Student: The target is a metallophosphoesterase from Bacteroidota: MLMAFIDTNPMIPEFYKNSEYGPHVAGQQPERQLDWLDKLLANSDARWKIVVGHHPVYTAGPRTENYDTLAVRKALQPVLEKHKVDVYLSGHEHSMQHLKNSHEHFHQFISGAGSEVTPVRQNLTYNRFVAAEYGFMYFAVNARQLRCSIVDHEGKTTYSTVVSK

The starting binder is a nanobody: QVQLVESGGGLVQAGGSLRLSCAASGYVSSIFAMGWFRQAPGKEREGVAAMLLGFGILLYADSVKGRFTISRDKGKNTVYLQMDSLKPEDTATYYCAAILMGIGGAEFTQWGQGTQVTVSS

Here is the predicted structure of the unmutated complex.
């Protein structure tokens, strides 16, 4: 299993203008990180390819069409699809989500860990499971299966799914 | 600029328990994830359990699910691996790992020195 971690902040043009984030991203070249990720994924024969970033590529939360979601999608989605990445893991939204476009290989999971829970849109075509709740995500991985369980704050499994190879 | 110190390894009989600790020091705010890997003699290093910091996401190898639990102590920047129902096949050197973002946005892995776990039949 290959797990690659990326910094999605430099992929967001608006952050270069923000005085708080501008110093943190000003010396970074998002094309270099994307090139690094492209080469890493191309050179890997790992059975499971997982990418982790802060910002979602898709979301049913309030950021469905926010500038950060759209910017990260534009930058990252082509690399994820090119290499048949199996799972993209992210946070940023305050909800628990499993998202999958039928035309794309990768699954997306969003685990919201925050002080507030925000609404989710139920009518999006890529929703597999969306819930405005706190909780944990548990993944169990073997050569044939990646199992995800979404568990609420009381320890109850509210959703379970399997990605098979 | 992060240092990882493992402890808690040892010799234990099958069915027993051990708790590994990994204390992180230095620029710990740059850590995205912490986890445990293991390497048995003659085998490649494999991931055992990982915690994605700030996400509430835990990952386990299927072979340890339900027997091993990863947790952390926020106040001490320490990650634990509770290992229950130990089997002889769990015998390995266990490494703590932290995932950090380097200069220029490239990630790198910081490794601990490893701690030996030996499970006798």

Where do they meet?

Tutor: Mostly on the target's strands. The binder's CDR2 and adjoining framework pair backbones with target Met137, Phe139 and Val141, while all three CDRs gather around target Phe5. Numbering runs sequentially along each chain, with no antibody scheme. All structures and binding outcomes here are computed, without experimental support.

Student: The first step is G56Q, in CDR2. What is its consequence for binding?

Tutor: Predicted binding is essentially unaltered. Gln56 keeps glycine's backbone hydrogen bond with target Met137, adds a bond to Ser111 and rests against Ala113 and Phe136. These extra contacts bring no clear benefit, so the starting design remains the parent sequence.

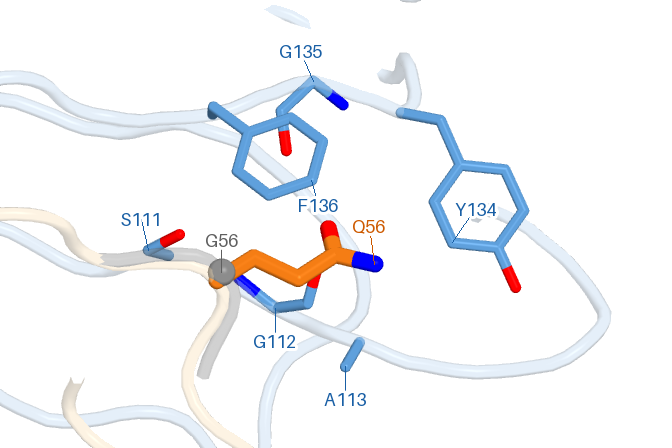
G56Q near target Ser111, Ala113 and Phe136, with the old side chain gray, the new one orange and target residues blue. In every panel, a dashed line is a polar contact in that particular model; the text counts only contacts that most of the models share.

Student: Are L58I in CDR2 and G104I in CDR3 likely to make the binder stickier?

Tutor: Yes, it is predicted to be stickier, and both mutations enter the parent sequence. Ile58, like leucine, bonds to the backbone of target Met137 and Phe139 and leans on Tyr138. Gly104 only grazes target Gln28, whereas Ile104 meets Trp36 on a helix. Covering that aromatic ring plausibly helps, but the pose also shifts, and neither mutation can be credited alone.

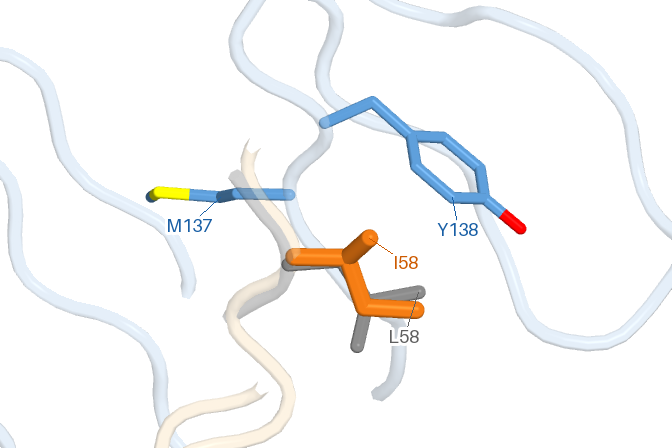
L58I beside target Met137 and Tyr138.

Student: After F55Y in CDR2, does the binder attach better?

Tutor: No, it is expected to attach about as before, so Phe55 stays. Phenylalanine lies against target Val52. Tyrosine instead contacts Gly53, Ser90 and Gly91 and hydrogen-bonds to Gly53 and His54. The new bonds may only repay the cost of taking its hydroxyl out of water.

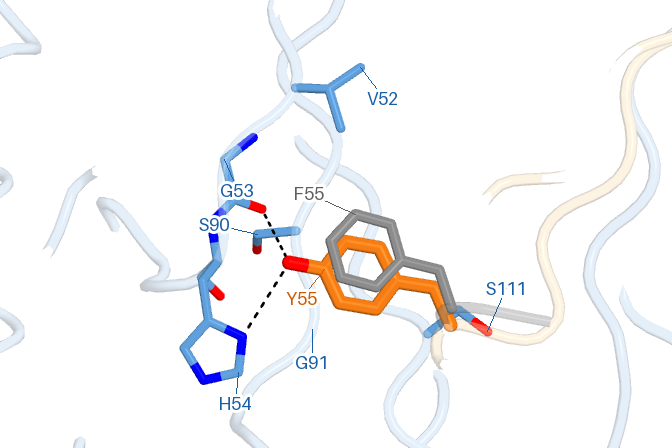
F55Y among target Val52, Gly53, His54, Ser90 and Gly91.

Student: Do L52N and L59W, both in CDR2, improve complementarity?

Tutor: No, predicted binding worsens greatly, and neither is kept. In the parent sequence, Leu52 touches target Met3, Phe5 and Val52, and Leu59 touches Met3 and Phe139. The variant cannot be placed reliably, so its contacts are unknown. A polar amide in greasy surroundings, an oversized ring, or both could be responsible.

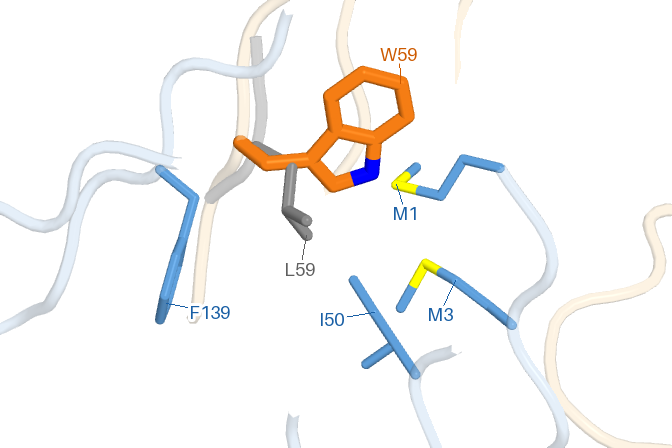
L59W, with the variant laid onto the earlier design's pose, near target Met1, Met3, Ile50 and Phe139.

Student: Does pairing G56Q with M101R in CDR3 cost any binding?

Tutor: No, it gains predicted binding, and both join the parent sequence. Gln56 retains the bond to target Met137, adds bonds to Ser111 and the Gly114 backbone, and touches Phe136. Met101 just brushes target Asp7, and Arg101 has no steady partner. Elsewhere, binder Phe55 picks up target Gly91, and binder Ile58 picks up Phe136. Since G56Q alone is neutral in the starting design, the contacts don't settle which mutation matters.

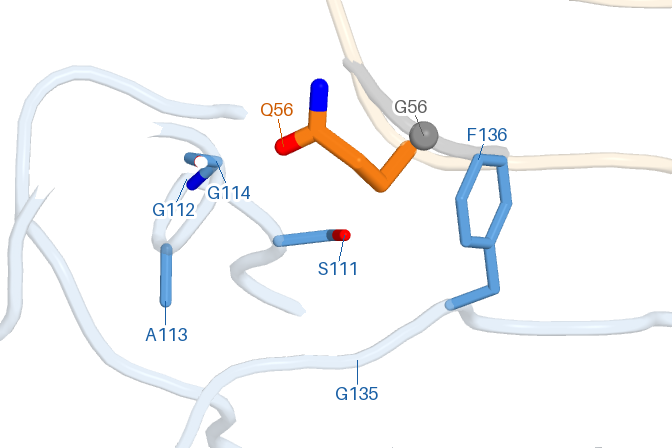
G56Q beside target Ser111, Gly114 and Phe136.

Student: How would you summarise the effect of I99P in CDR3?

Tutor: Enhanced binding, as modelled, so Pro99 is carried forward. Both isoleucine and proline sit against target Phe5, and binder Glu107 now reaches target Leu40. Proline restricts the backbone and may hold the loop in a favorable shape, though that is an inference.

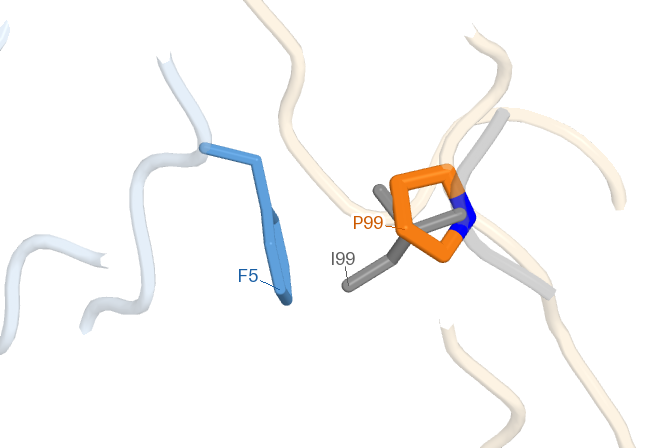
I99P next to target Phe5.

Student: Is L59W by itself likely to make the binder stickier?

Tutor: No, it is predicted to be far less sticky, so Leu59 stays. Tryptophan keeps leucine's contacts with target Met3 and Phe139 and adds Met1, Ile50, Leu89 and Leu146. Binder Asp62 also gains a salt bridge to target Arg147. Those additions don't explain the loss; perhaps the ring is too bulky to fit without strain. Touching more of the target need not mean fitting it better.

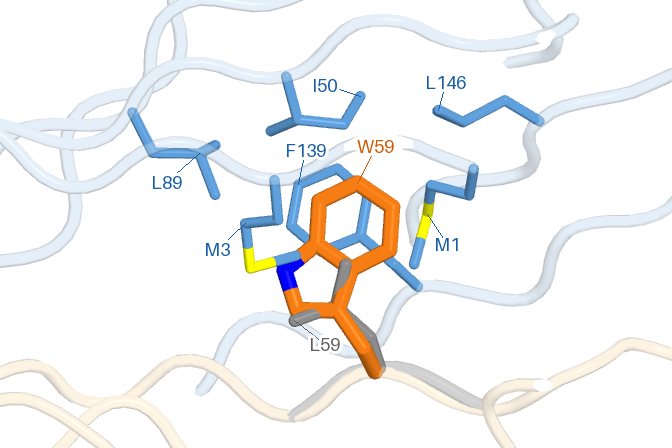
L59W among target Met1, Met3, Ile50, Leu89, Phe139 and Leu146.

Student: Does the binder attach better with L59M?

Tutor: No, about as before in the prediction, and the parent sequence stands. Methionine preserves the contacts with target Met3 and Phe139 and extends to Met1. A flexible hydrophobic chain near leucine's size seems to fit where tryptophan does not.

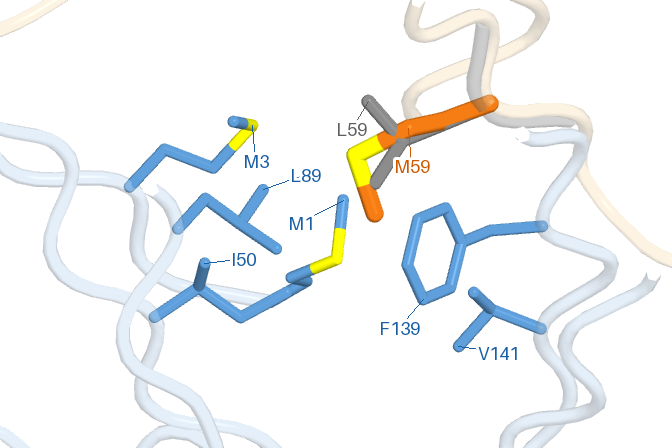
L59M near target Met1, Met3 and Phe139.

Student: Does F55D improve complementarity at the interface?

Tutor: No, computed binding worsens sharply, and the mutation is dropped. Phe55 covers target Val52, Ser90 and Gly91, while aspartate leaves them and merely skims Phe136. Binder Leu52 also loses target Val52. A short, charged side chain probably cannot fill this space and is costly to bury.

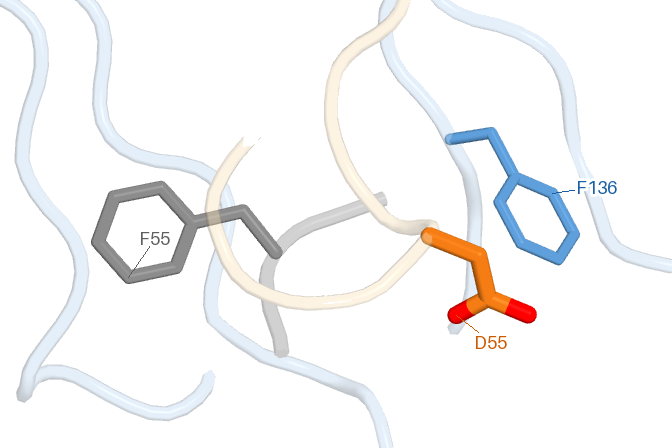
F55D near target Phe136, with the old binder laid onto the new pose.

Student: The next step combines L52P with G105S in CDR3. Does it cost us anything?

Tutor: Yes, predicted binding falls, so neither is kept. Pro52 still touches target Phe5 and Val52, and Ser105, like glycine, only grazes Phe5 and Trp36. The contacts offer no clear cause. Proline might strain CDR2, or serine might restrict a turn that glycine allows.

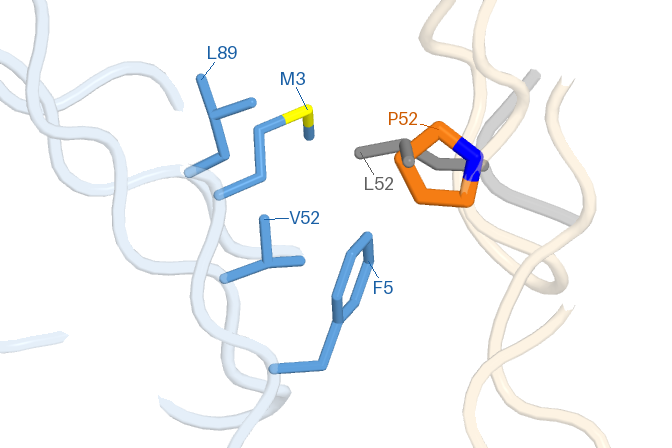
L52P beside target Met3, Phe5, Val52 and Leu89.

Student: What is the binding consequence of F55I with G105S?

Tutor: Reduced binding is predicted, and the parent sequence stays. Ile55 keeps target Ser90 but gives up Val52 and Gly91. Ser105, previously a glycine making only glancing contact, forms a backbone bond with target Phe5 while binder Ala106 loses its own. Either poorer filling at 55 or the rearranged CDR3 could account for the decline.

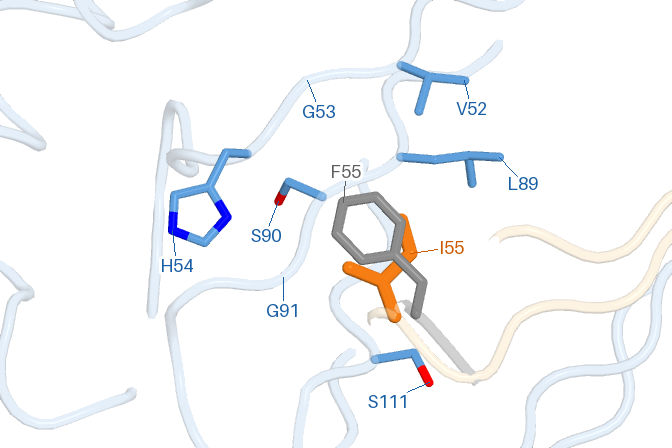
F55I near target Val52, Ser90 and Gly91.

Student: Are I58V and G105N likely to make it stickier?

Tutor: No, it is expected to be less sticky, so both are discarded. Val58 keeps the backbone bonds to target Met137 and Phe139 and the contact with Tyr138, and also touches Phe136. Asn105 settles against target Trp36, which glycine hardly reaches. These contacts don't reveal why the pair fares worse.

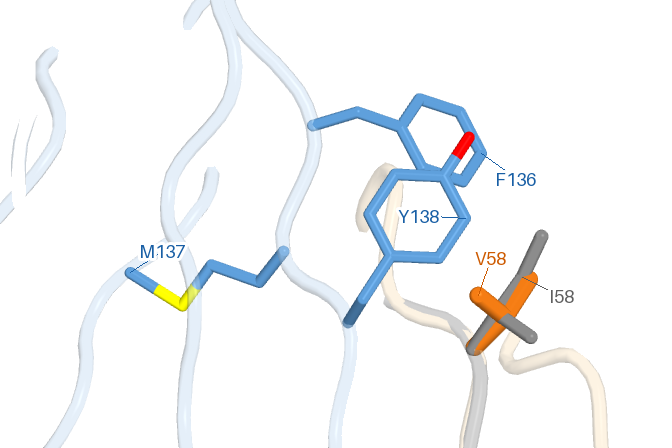
I58V beside target Phe136, Met137 and Tyr138.

Student: With F32W in CDR1 and Q56I, does it attach better?

Tutor: No, modelled attachment is about the same, and neither is adopted. Trp32 keeps phenylalanine's contact with target Phe5 and spreads to Ile6 and Asp7. Ile56 retains target Ser111, Phe136 and Met137 as partners and adds Gly114. Its hydrogen bonds use its backbone, which may be why glutamine's amide seems dispensable.

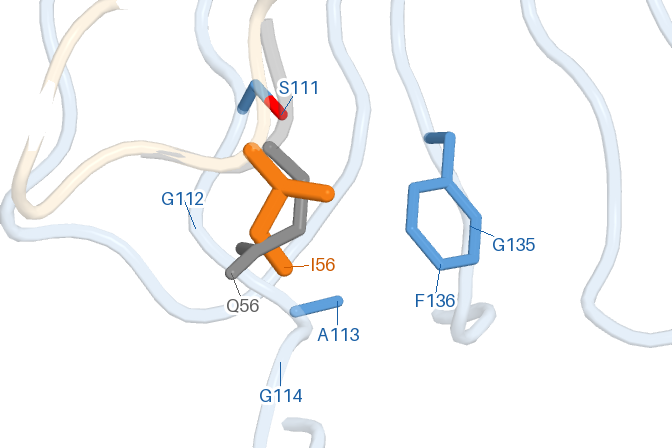
Q56I near target Ser111, Gly114 and Phe136.

Student: Do L52I and I57L in CDR2 improve the fit?

Tutor: No, predicted binding is about unchanged, so the parent sequence is retained. Ile52 holds target Val52 but loses Phe5. Leu57 keeps isoleucine's contacts with target Leu89, Ser111 and Phe139 and adds Met137. Both swaps preserve size and hydrophobicity, which probably explains the tolerance.

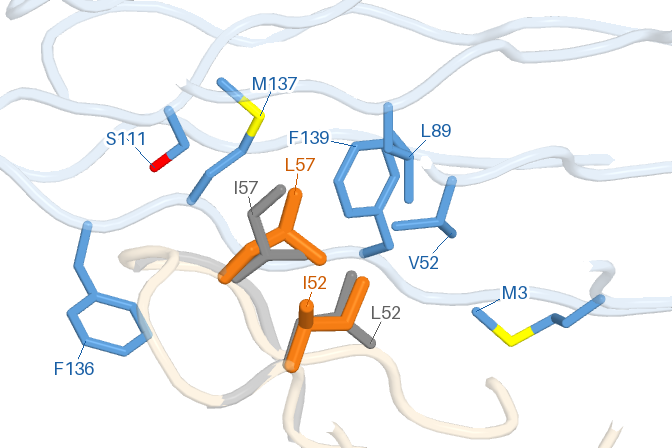
I57L and L52I among target Val52, Leu89, Ser111, Met137 and Phe139.

Student: Is there a cost to F55L with G105P?

Tutor: No cost; computed binding holds, but without a gain neither is kept. Leu55 loses target Val52 and Gly91, keeps Ser90 and bonds through its backbone to Ser111. Pro105 lies against target Ile6, Gln33 and Trp36, replacing glycine's faint contacts. A gain at one position could be masking a loss at the other.

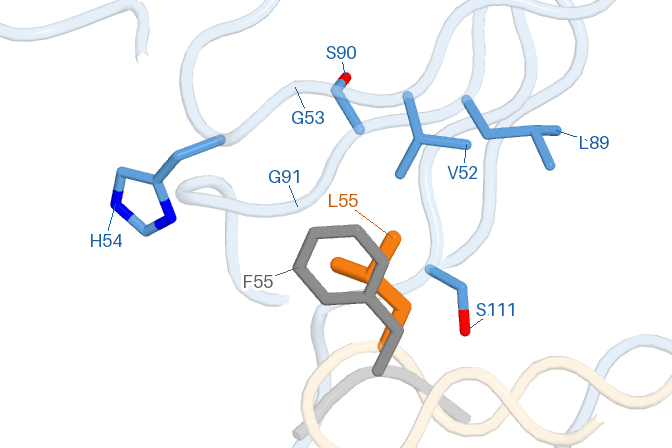
F55L near target Val52, Ser90, Gly91 and Ser111.

Student: Which design comes out best overall?

Tutor: The one carrying G56Q, L58I, I99P, M101R and G104I. It is predicted to bind far better than the start, with a confidently modelled interface: QVQLVESGGGLVQAGGSLRLSCAASGYVSSIFAMGWFRQAPGKEREGVAAMLLGFQIILYADSVKGRFTISRDKGKNTVYLQMDSLKPEDTATYYCAAPLRGIIGAEFTQWGQGTQVTVSS

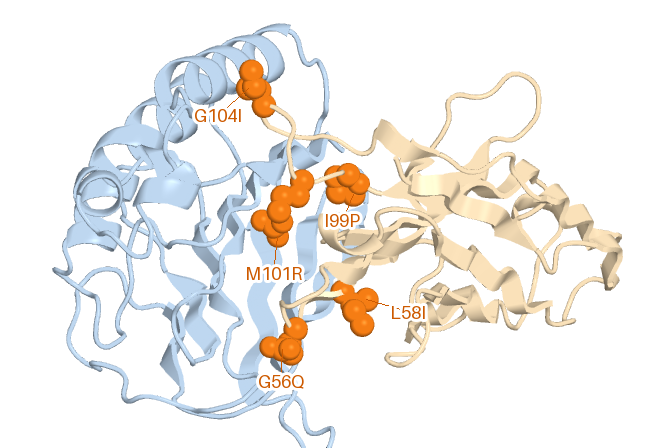
The whole final complex, with the target pale blue, the binder pale orange and side chains that differ from the start as orange spheres.

Student: What does this target want from a binder?

Tutor: The predictions favor backbone pairing flanked by hydrophobic side chains of suitable size. Binder positions 56, 58, 60 and 62 bond along target Met137, Phe139 and Val141. Beside them, medium hydrophobic residues suit binder positions 52, 57 and 59, facing target Met3, Val52, Leu89 and Phe139. Binder position 55 accepts phenylalanine or tyrosine, and leucine at least alongside Pro105.

Target Phe5 is enclosed by binder Phe32, Ala33, Leu52, Pro99 and Phe108, with a backbone bond from Ala106. Proline is favored over isoleucine at 99. Binder Ile104 covers the target helix at Arg32, Gln33 and Trp36, though its own contribution is not isolated.

The predictions argue most clearly against aspartate at 55 and tryptophan at 59. Asparagine or proline at 52, isoleucine at 55, valine at 58, and serine or asparagine at 105 also deserve caution, although each loses ground only as part of a pair.